Client: The target is an SDR family NAD(P)-dependent oxidoreductase from Xanthomonas: MSGMLAPEVLVLGGSGTVGQGVVQALLEAGSPVLAVARDRARLTALRDRHRDEPALDVLCGSVGTDAAAAALVAEIAQRPRPLAAVVAALGSPLRPGRLLER

The starting nanobody, numbered sequentially along its chain, is: QVQLVESGGGLVQPGGSLRLSCAASGSISSINIMGWYRQAPGKQRELVAHISRRGKAYYADSVKGRFTISRDNAKNTVYLQMNSLKPEDTAVYYCNEKNYDLSDTSPSGSLYKTSWGQGTQVTVSS

The two are predicted to dock like this:
């Protein structure tokens, strides 16, 4: 199995409070990480926090609608690295005026 | 905008060595990841190695112990020293970089710009 792509762990909500911890733990364990979030400023802060980490990648995206999720999947499929796993570190589904179907 | 020029590919016998170079020109940000990917005919492009500006490197398992990535930030150049080459290392090798712009606070647009070189052929054959 020499020459196989180094798989990465996808962390949805990777710039949130829980997600940042998950990202850090995975990187410390030697796992490449793709952190996805919709908030560019938080993703930039995450990238800067791990500025010496070549195994971290970041991508703006969302799974808030079927269309957004499909676009994210299509974008990830263009990457030259397979996914090993997906971790969801998204926010609470209970918000005022929006109890999402999620 | 970053442009990448690879060099150092060629034909070598099994067990031989080659050193690839990739010179980057243009604006290089404080967070910049450079690396090498390779693609053999009929296969997907795969990561070989990548390295941060401060020198932290990651390698594909298939090349650990045989390949060494390094960079010279004064020359904006990344190197791949390939030792103990095997026929399965035969591929087109592509230099890649990701340039993160931490000052851009726009709510839209890419977090980084990426560039690829045109590729350099490495052939390991008797």
């Amino acid at each position: 199995m020499s020459g196989m792509l180094a798989p990465e762990v996808l962390v949805l909500g990777g710039s949130g409070t829980v997600g940042q911890g998950v990202v850090q733990a995975l990187l410390e364990a030697g796992s490449p990480v793709l952190a996805v979030a919709r908030d560019r400023a938080r993703l930039t802060a995450l990238r800067d926090r791990h500025r010496d980490e070549p195994a971290l990648d970041v991508l703006c995206g969302s799974v808030g609608t079927d269309a957004a999720a499909a676009a994210l999947v299509a974008e990830i499929a263009q990457r030259p690295r397979p996914l090993a796993a997906v971790v969801a570190a998204l926010g609470s589904p209970l918000r005022p005026g929006r109890l999402l179907e999620r | 905008q970053v442009q990448l020029v690879e060099s150092g590919g060629g034909l070598v016998q099994p067990g031989g060595s080659l050193r690839l170079s990739c010179a980057a020109s243009g604006s290089i940000s404080s967070i910049n990841i450079m690396g090498w990917y390779r693609q053999a005919p009929g296969k997907q492009r795969e990561l070989v190695a990548h390295i941060s500006r401060r020198g932290k490197a990651y390698y594909a398992d298939s090349v650990k112990g045989r390949f060494t990535i390094s960079r010279d930030n004064a020359k904006n150049t990344v190197y791949l020293q390939m030792n103990s080459l095997k026929p399965e290392d035969t591929a087109v090798y592509y230099c890649n970089e990701k340039n993160y712009d931490l000052s851009d606070t726009s709510p839209s647009g890419s977090l980084y710009k990426t560039s690829w070189g045109q590729g350099t052929q490495v052939t390991v054959s008797s």

Consultant: Every structure here is predicted, and every binding outcome is inferred from those structures, not measured.

Client: What does K98R+Y100H do? In CDR3, Lys98 forms a salt bridge with target Asp57 near target Arg79, while Tyr100 hydrogen-bonds to that aspartate and rests against target Arg47.

Consultant: The pair is expected to reduce affinity. No reliable binding arrangement emerges. Either mutation could disturb the hold on target Asp57.

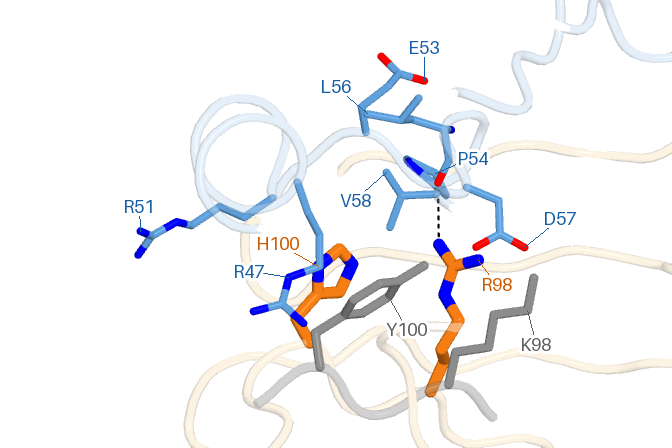
K98R+Y100H, with old side chains in gray, new ones in orange and target residues, including Arg47 and Asp57, in blue. Each close-up shows one of several predicted models, with close polar atoms joined by dashes; some don't hold up in repeat predictions, and the text doesn't count them.

Client: And Y100D+L111V? Besides replacing that tyrosine, it shortens CDR3's Leu111, which touches target Arg40, Leu43 and Val58.

Consultant: Predicted affinity falls sharply, and the binder cannot be placed with confidence. Losing the ring and bringing a negative charge toward target Asp57 is a plausible cause, though this variant does not isolate it.

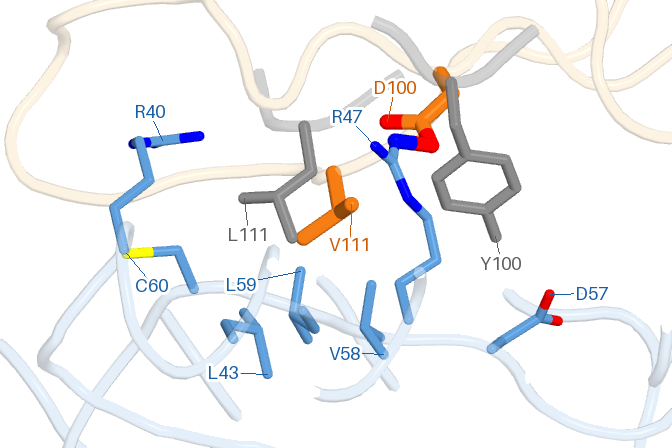
Y100D+L111V with target Arg40, Leu43, Arg47, Asp57 and Val58.

Client: What about D104H+S106L? Both CDR3 residues hydrogen-bond to target Arg40 through their backbones, and Asp104 adds a salt bridge.

Consultant: Affinity is expected to stay about level. Both new residues only graze target Arg40, while binder Tyr112 gains a hydrogen bond to target Asp57, perhaps compensating. Neither mutation is kept.

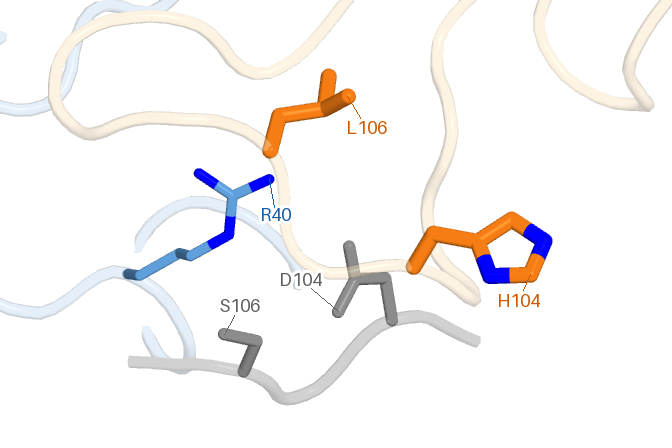
D104H+S106L beside target Arg40.

Client: How does H50W+L111V fare? His50 in CDR2 touches target Pro54 and hydrogen-bonds to its backbone, and binder Leu111 is shortened again.

Consultant: Little change in affinity is predicted, so the start remains the running best. Trp50 trades the hydrogen bond for wider contact with target Pro54, Ala55 and Arg81. Val111 still reaches target Leu43 and Val58. Its tolerance here suggests that Y100D drives the earlier loss.

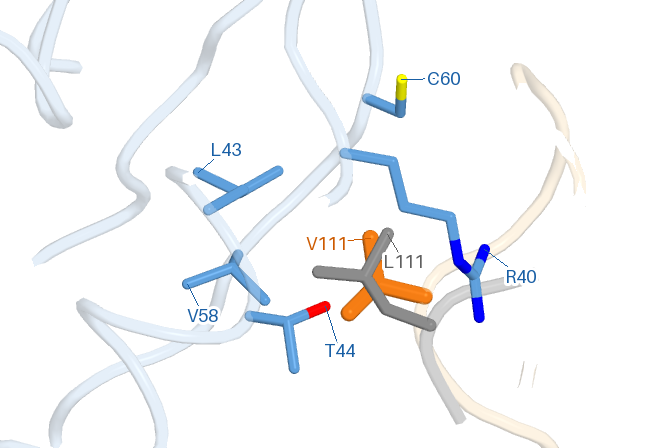
L111V with target Arg40, Leu43 and Val58.

Client: What happens with Y58N, where CDR2's Tyr58 lies against target Ala55?

Consultant: It is expected to leave affinity much the same, and is not adopted. Asn58 hydrogen-bonds to target Glu53, and binder Glu46 to the backbone of target Met4. These polar contacts may offset the lost ring.

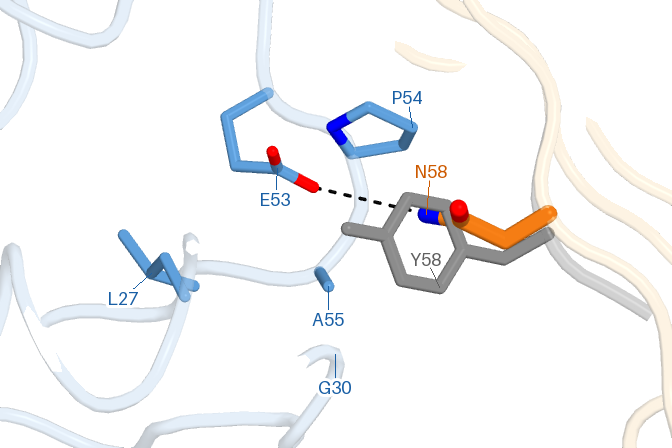
Y58N with target Glu53, Pro54 and Ala55.

Client: And K98F, replacing the lysine paired with target Asp57?

Consultant: This is expected to reduce affinity greatly. The modelled complex is uncertain, but phenylalanine cannot form a salt bridge, which suggests that the pairing outweighs any repulsion from target Arg79.

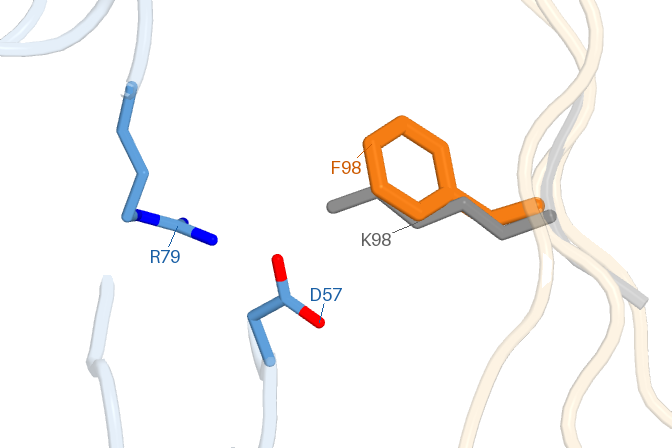
K98F with target Asp57 and Arg79.

Client: Consider I33D+S106D. Ile33 in CDR1 sits against target Pro54, and Ser106's backbone bonds to target Arg40.

Consultant: A large drop in affinity is expected, with no dependable picture of the contacts. Burying a charge against the nonpolar proline could be costly, although either aspartate may contribute.

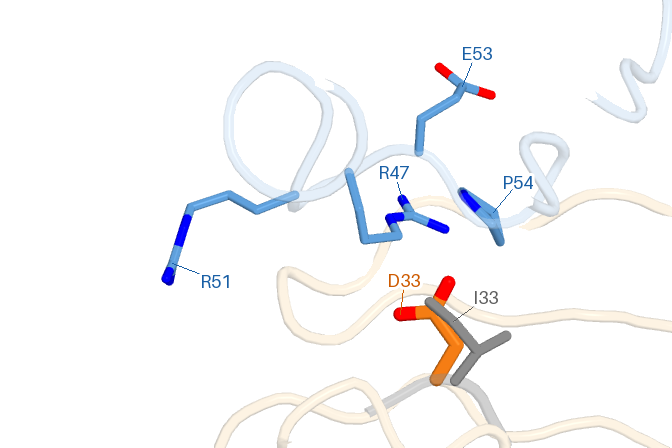
I33D with target Arg51, Glu53 and Pro54.

Client: How about Y100E, changing only the tyrosine that meets target Arg47 and Asp57?

Consultant: Glutamate is expected to reduce affinity, and the binding mode becomes uncertain. It might attract the arginine, but it lacks the flat ring and probably repels the aspartate.

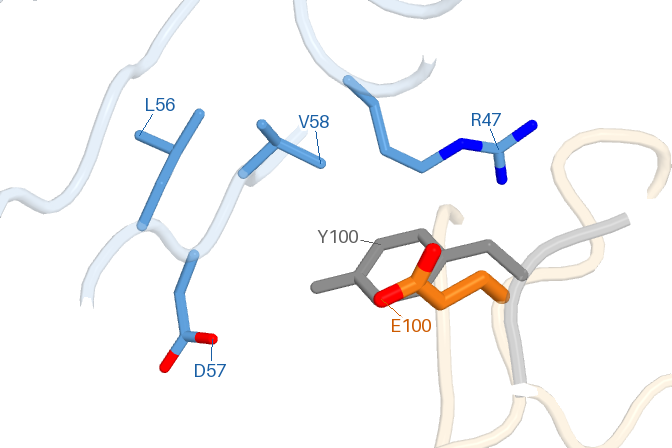
Y100E with target Arg47 and Asp57.

Client: What of S52L+K98N? Ser52 in CDR2 hydrogen-bonds to target Asp52, and Lys98 pairs with target Asp57.

Consultant: Together they are expected to reduce affinity severely. The binder's position is unresolved. Leucine cannot supply the hydroxyl, nor asparagine the positive charge, so both mutations may matter.

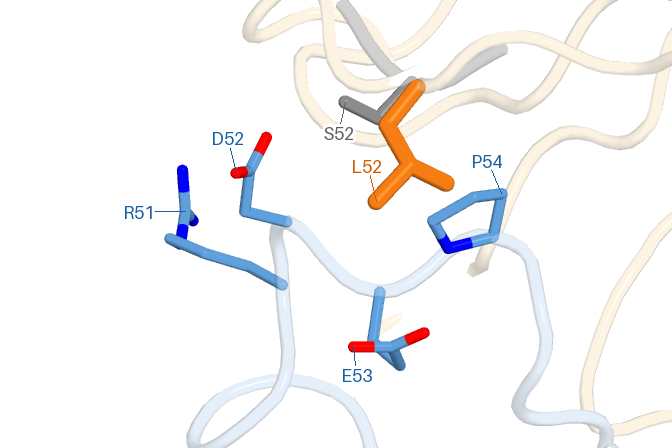
S52L with target Asp52, Glu53 and Pro54.

Client: And I31F+L102G? CDR1's Ile31 lies along target Arg47, Asp48 and Arg51, while CDR3's Leu102 meets Thr44 and Asp48 on the target's helix.

Consultant: Expected affinity goes down. Phe31 keeps only target Arg51, Gly102 makes no lasting contact, and binder Asp104 loses its salt bridge to target Arg40. Poorer coverage of the helix is a likely cause, to which either mutation could contribute.

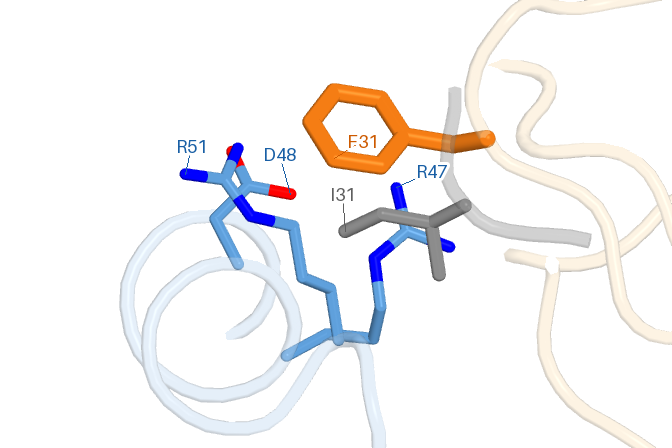
I31F with target Arg47, Asp48 and Arg51.

Client: What does Y100P do at the position facing target Arg47 and Asp57?

Consultant: It is expected to reduce affinity, leaving no trustworthy model of the interface. Proline offers neither the aromatic face nor the hydroxyl, and may also bend the loop. Every variant replacing this tyrosine fares worse, which suggests that its combination of shape and hydrogen bonding matters.

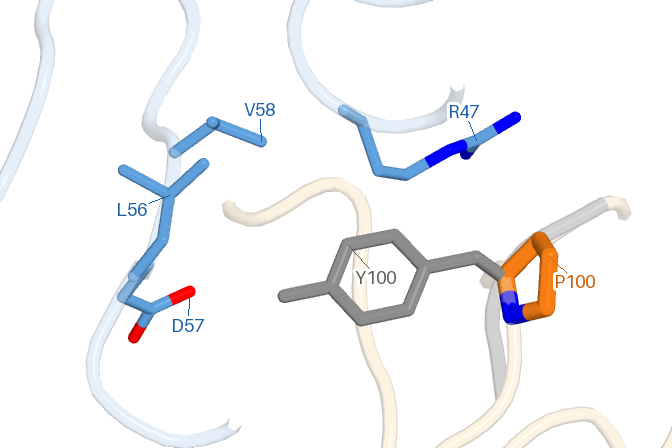
Y100P with target Arg47, Leu56 and Asp57.

Client: How does G109M fare? Gly109 in CDR3 only brushes target Arg40.

Consultant: This mutation is expected to enhance affinity, and the variant becomes the running best. Met109 lies against target Ala71, Leu72 and Glu75, and its backbone hydrogen-bonds to that of target Cys60. Binder Ser108 gains a backbone bond to target Arg40, although binder Asp104 loses its salt bridge there. The long, flexible side chain probably anchors the loop on a helix that glycine cannot reach.

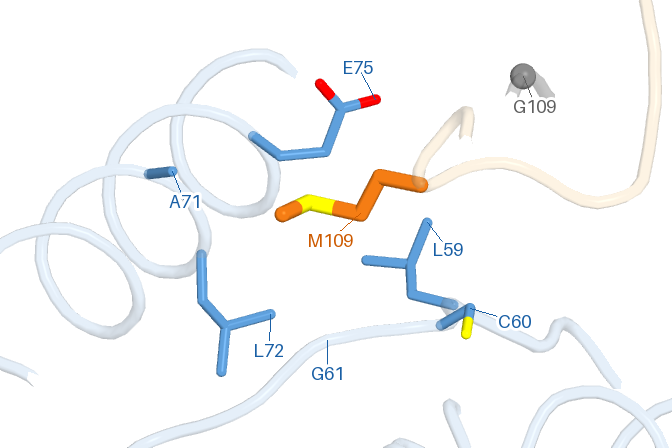
G109M with target Cys60, Ala71, Leu72 and Glu75.

Client: On that background, what about H50L+I51W? In CDR2, His50 bonds to the backbone of target Pro54, a residue that Ile51 hardly touches.

Consultant: Predicted affinity rises, and both mutations carry forward. Leu50 rests on target Pro54 and Ala55, while Trp51 stays at the margin. Binder Leu47 now meets target Ala6, and binder Ser52 meets target Pro54. A closer nonpolar fit may outweigh the lost hydrogen bond, but the two mutations cannot be credited separately.

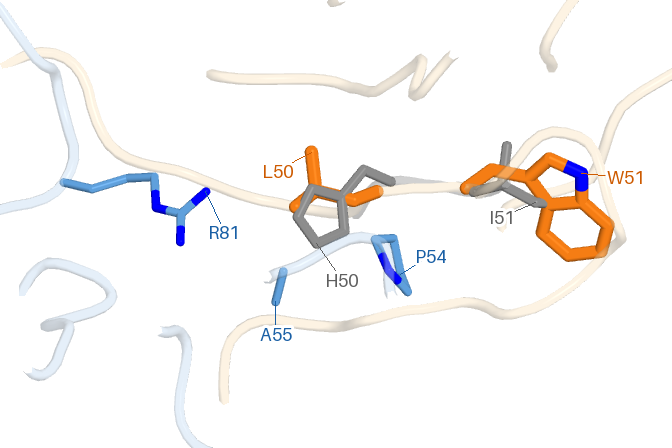
H50L+I51W with target Pro54, Ala55 and Arg81.

Client: And W51V+R54M? Trp51 only skims target Pro54, while CDR2's Arg54 forms a salt bridge with target Asp52 and sits near target Arg51.

Consultant: The pair is expected to enhance affinity, giving a new running best. Val51 remains peripheral, and Met54 keeps contact with target Asp52 without a charge. Relief of repulsion from target Arg51 may more than repay the salt bridge, though the smaller residue at 51 could also help the loop settle.

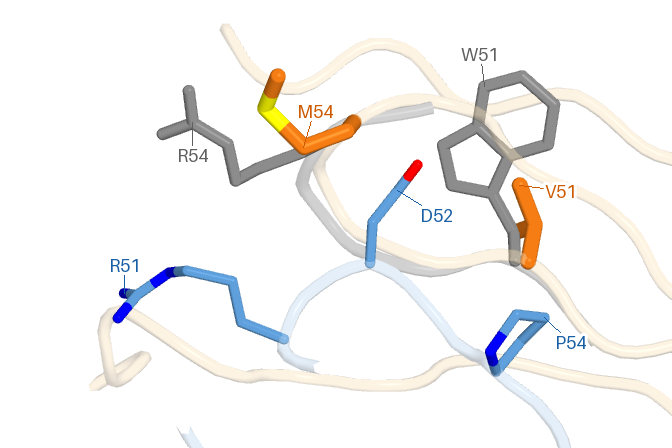
W51V+R54M with target Arg51, Asp52 and Pro54.

Client: What happens with K56R? Lys56 in CDR2 lies across target Asp52, Glu53 and Pro54, forming a salt bridge with the glutamate.

Consultant: No real shift in affinity is expected, so lysine stays. Arg56 makes the same contacts, although binder Ser52 loses its bond to the backbone of target Asp52. Either long, positive side chain seems to suit this acidic loop.

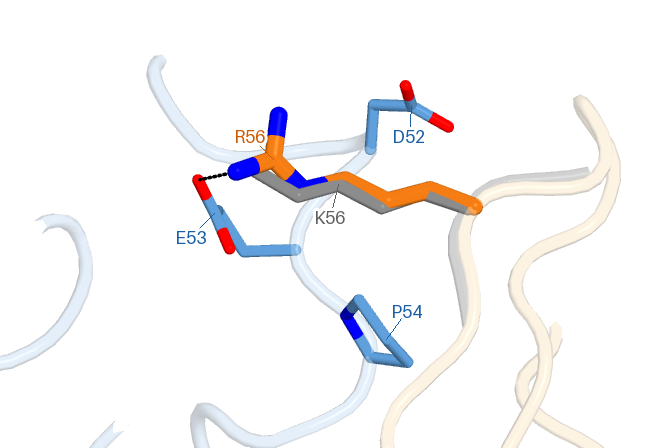
K56R with target Asp52, Glu53 and Pro54.

Client: And K56T, at that same lysine?

Consultant: Threonine is expected to reduce affinity steeply, and the complex can no longer be modelled reliably. Being short and neutral, it presumably loses both the reach and the attraction to target Glu53 that lysine and arginine share.

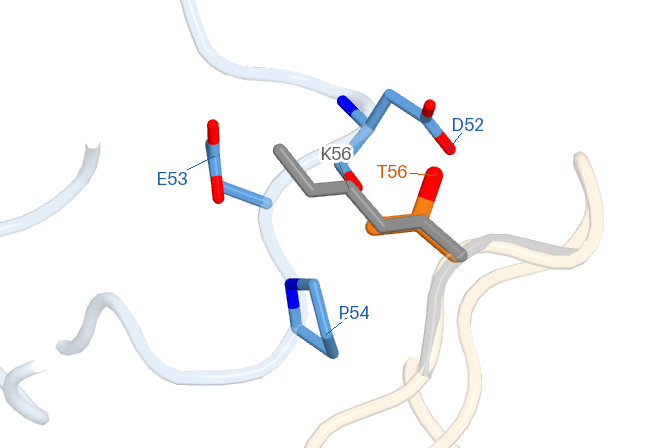
K56T with target Asp52, Glu53 and Pro54.

Client: Consider I33V+Y58E. Ile33 touches target Pro54, and Tyr58 now covers target Ala6, Pro32 and Ala55.

Consultant: A large loss of affinity is predicted. Val33 still meets target Pro54, and Glu58 forms a salt bridge with target Arg81. However, the binder's framework residues Tyr37 and Arg45 leave target Pro80, and its Leu47 shifts from target Ala6 to Leu5. The new charge pair apparently cannot repay the lost packing, though neither mutation is isolated.

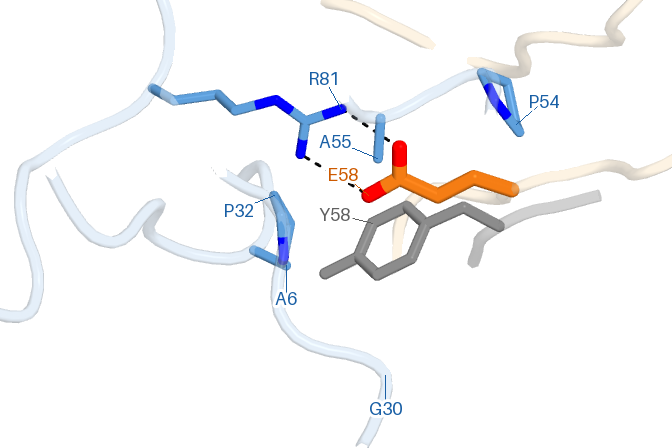
Y58E with target Ala6, Pro32, Ala55 and Arg81.

Client: What about L50A+S108N? Leu50 sits on target Pro54 and Ala55, and the backbone of CDR3's Ser108 bonds to target Arg40.

Consultant: This variant is expected to reduce affinity and is set aside. Ala50 scarcely reaches target Pro54, and binder Leu47 loses target Ala6. Asn108 preserves the backbone bond, so the shrinkage at 50 is the likelier cause. New hydrogen bonds from binder Tyr100 to the backbone of target Leu56, and from binder Tyr112 to target Arg79, do not appear to compensate.

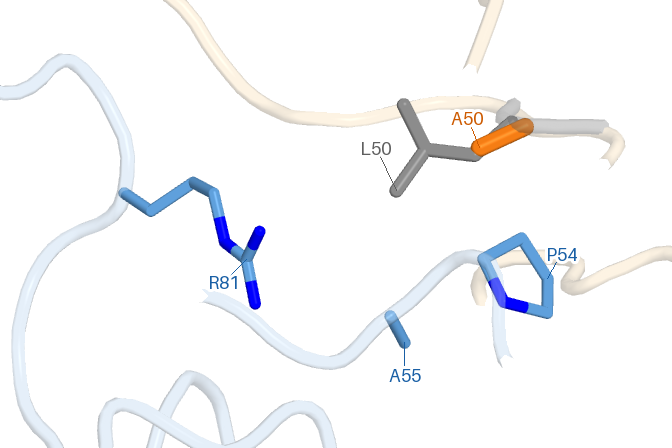
L50A with target Pro54, Ala55 and Arg81.

Client: Which design is best overall?

Consultant: The one carrying H50L+I51V+R54M+G109M, whose predicted affinity is far above that of the start: QVQLVESGGGLVQPGGSLRLSCAASGSISSINIMGWYRQAPGKQRELVALVSRMGKAYYADSVKGRFTISRDNAKNTVYLQMNSLKPEDTAVYYCNEKNYDLSDTSPSMSLYKTSWGQGTQVTVSS

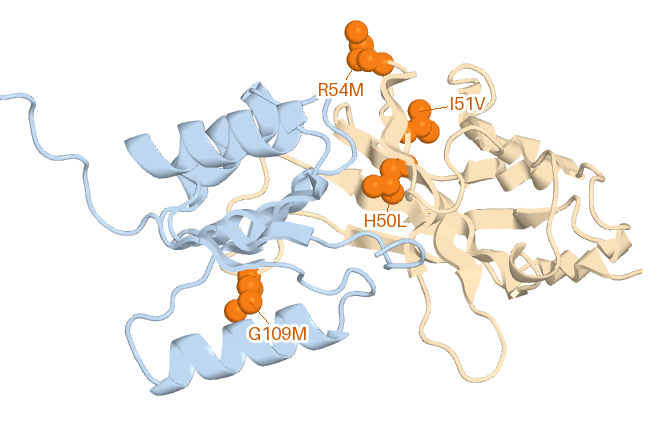
The whole final complex, with the target pale blue, the binder pale orange and the side chains that differ from the start as orange spheres.

Client: So what does this target want from a binder?

Consultant: The predictions favor polar partners for its acidic residues: Lys98 and Tyr100 for target Asp57, lysine or arginine at binder position 56 for target Glu53, and probably Ser52 for target Asp52. Around these, they favor sizeable nonpolar side chains: Met109 against target Leu72 and its neighbors, Leu50 and Ile33 at target Pro54, Ile31 and Leu102 around target Arg47, and leucine or valine at 111 beside target Leu43. CDR3's backbone appears sufficient to hold target Arg40 without a salt bridge, and a neutral residue at binder position 54 seems to suit the vicinity of target Arg51.

They disfavor removing the positive charge at binder position 56 or 98, replacing Tyr100 and, judging from paired mutations, putting acids at 33 or 58 or very small residues at 50 or 102.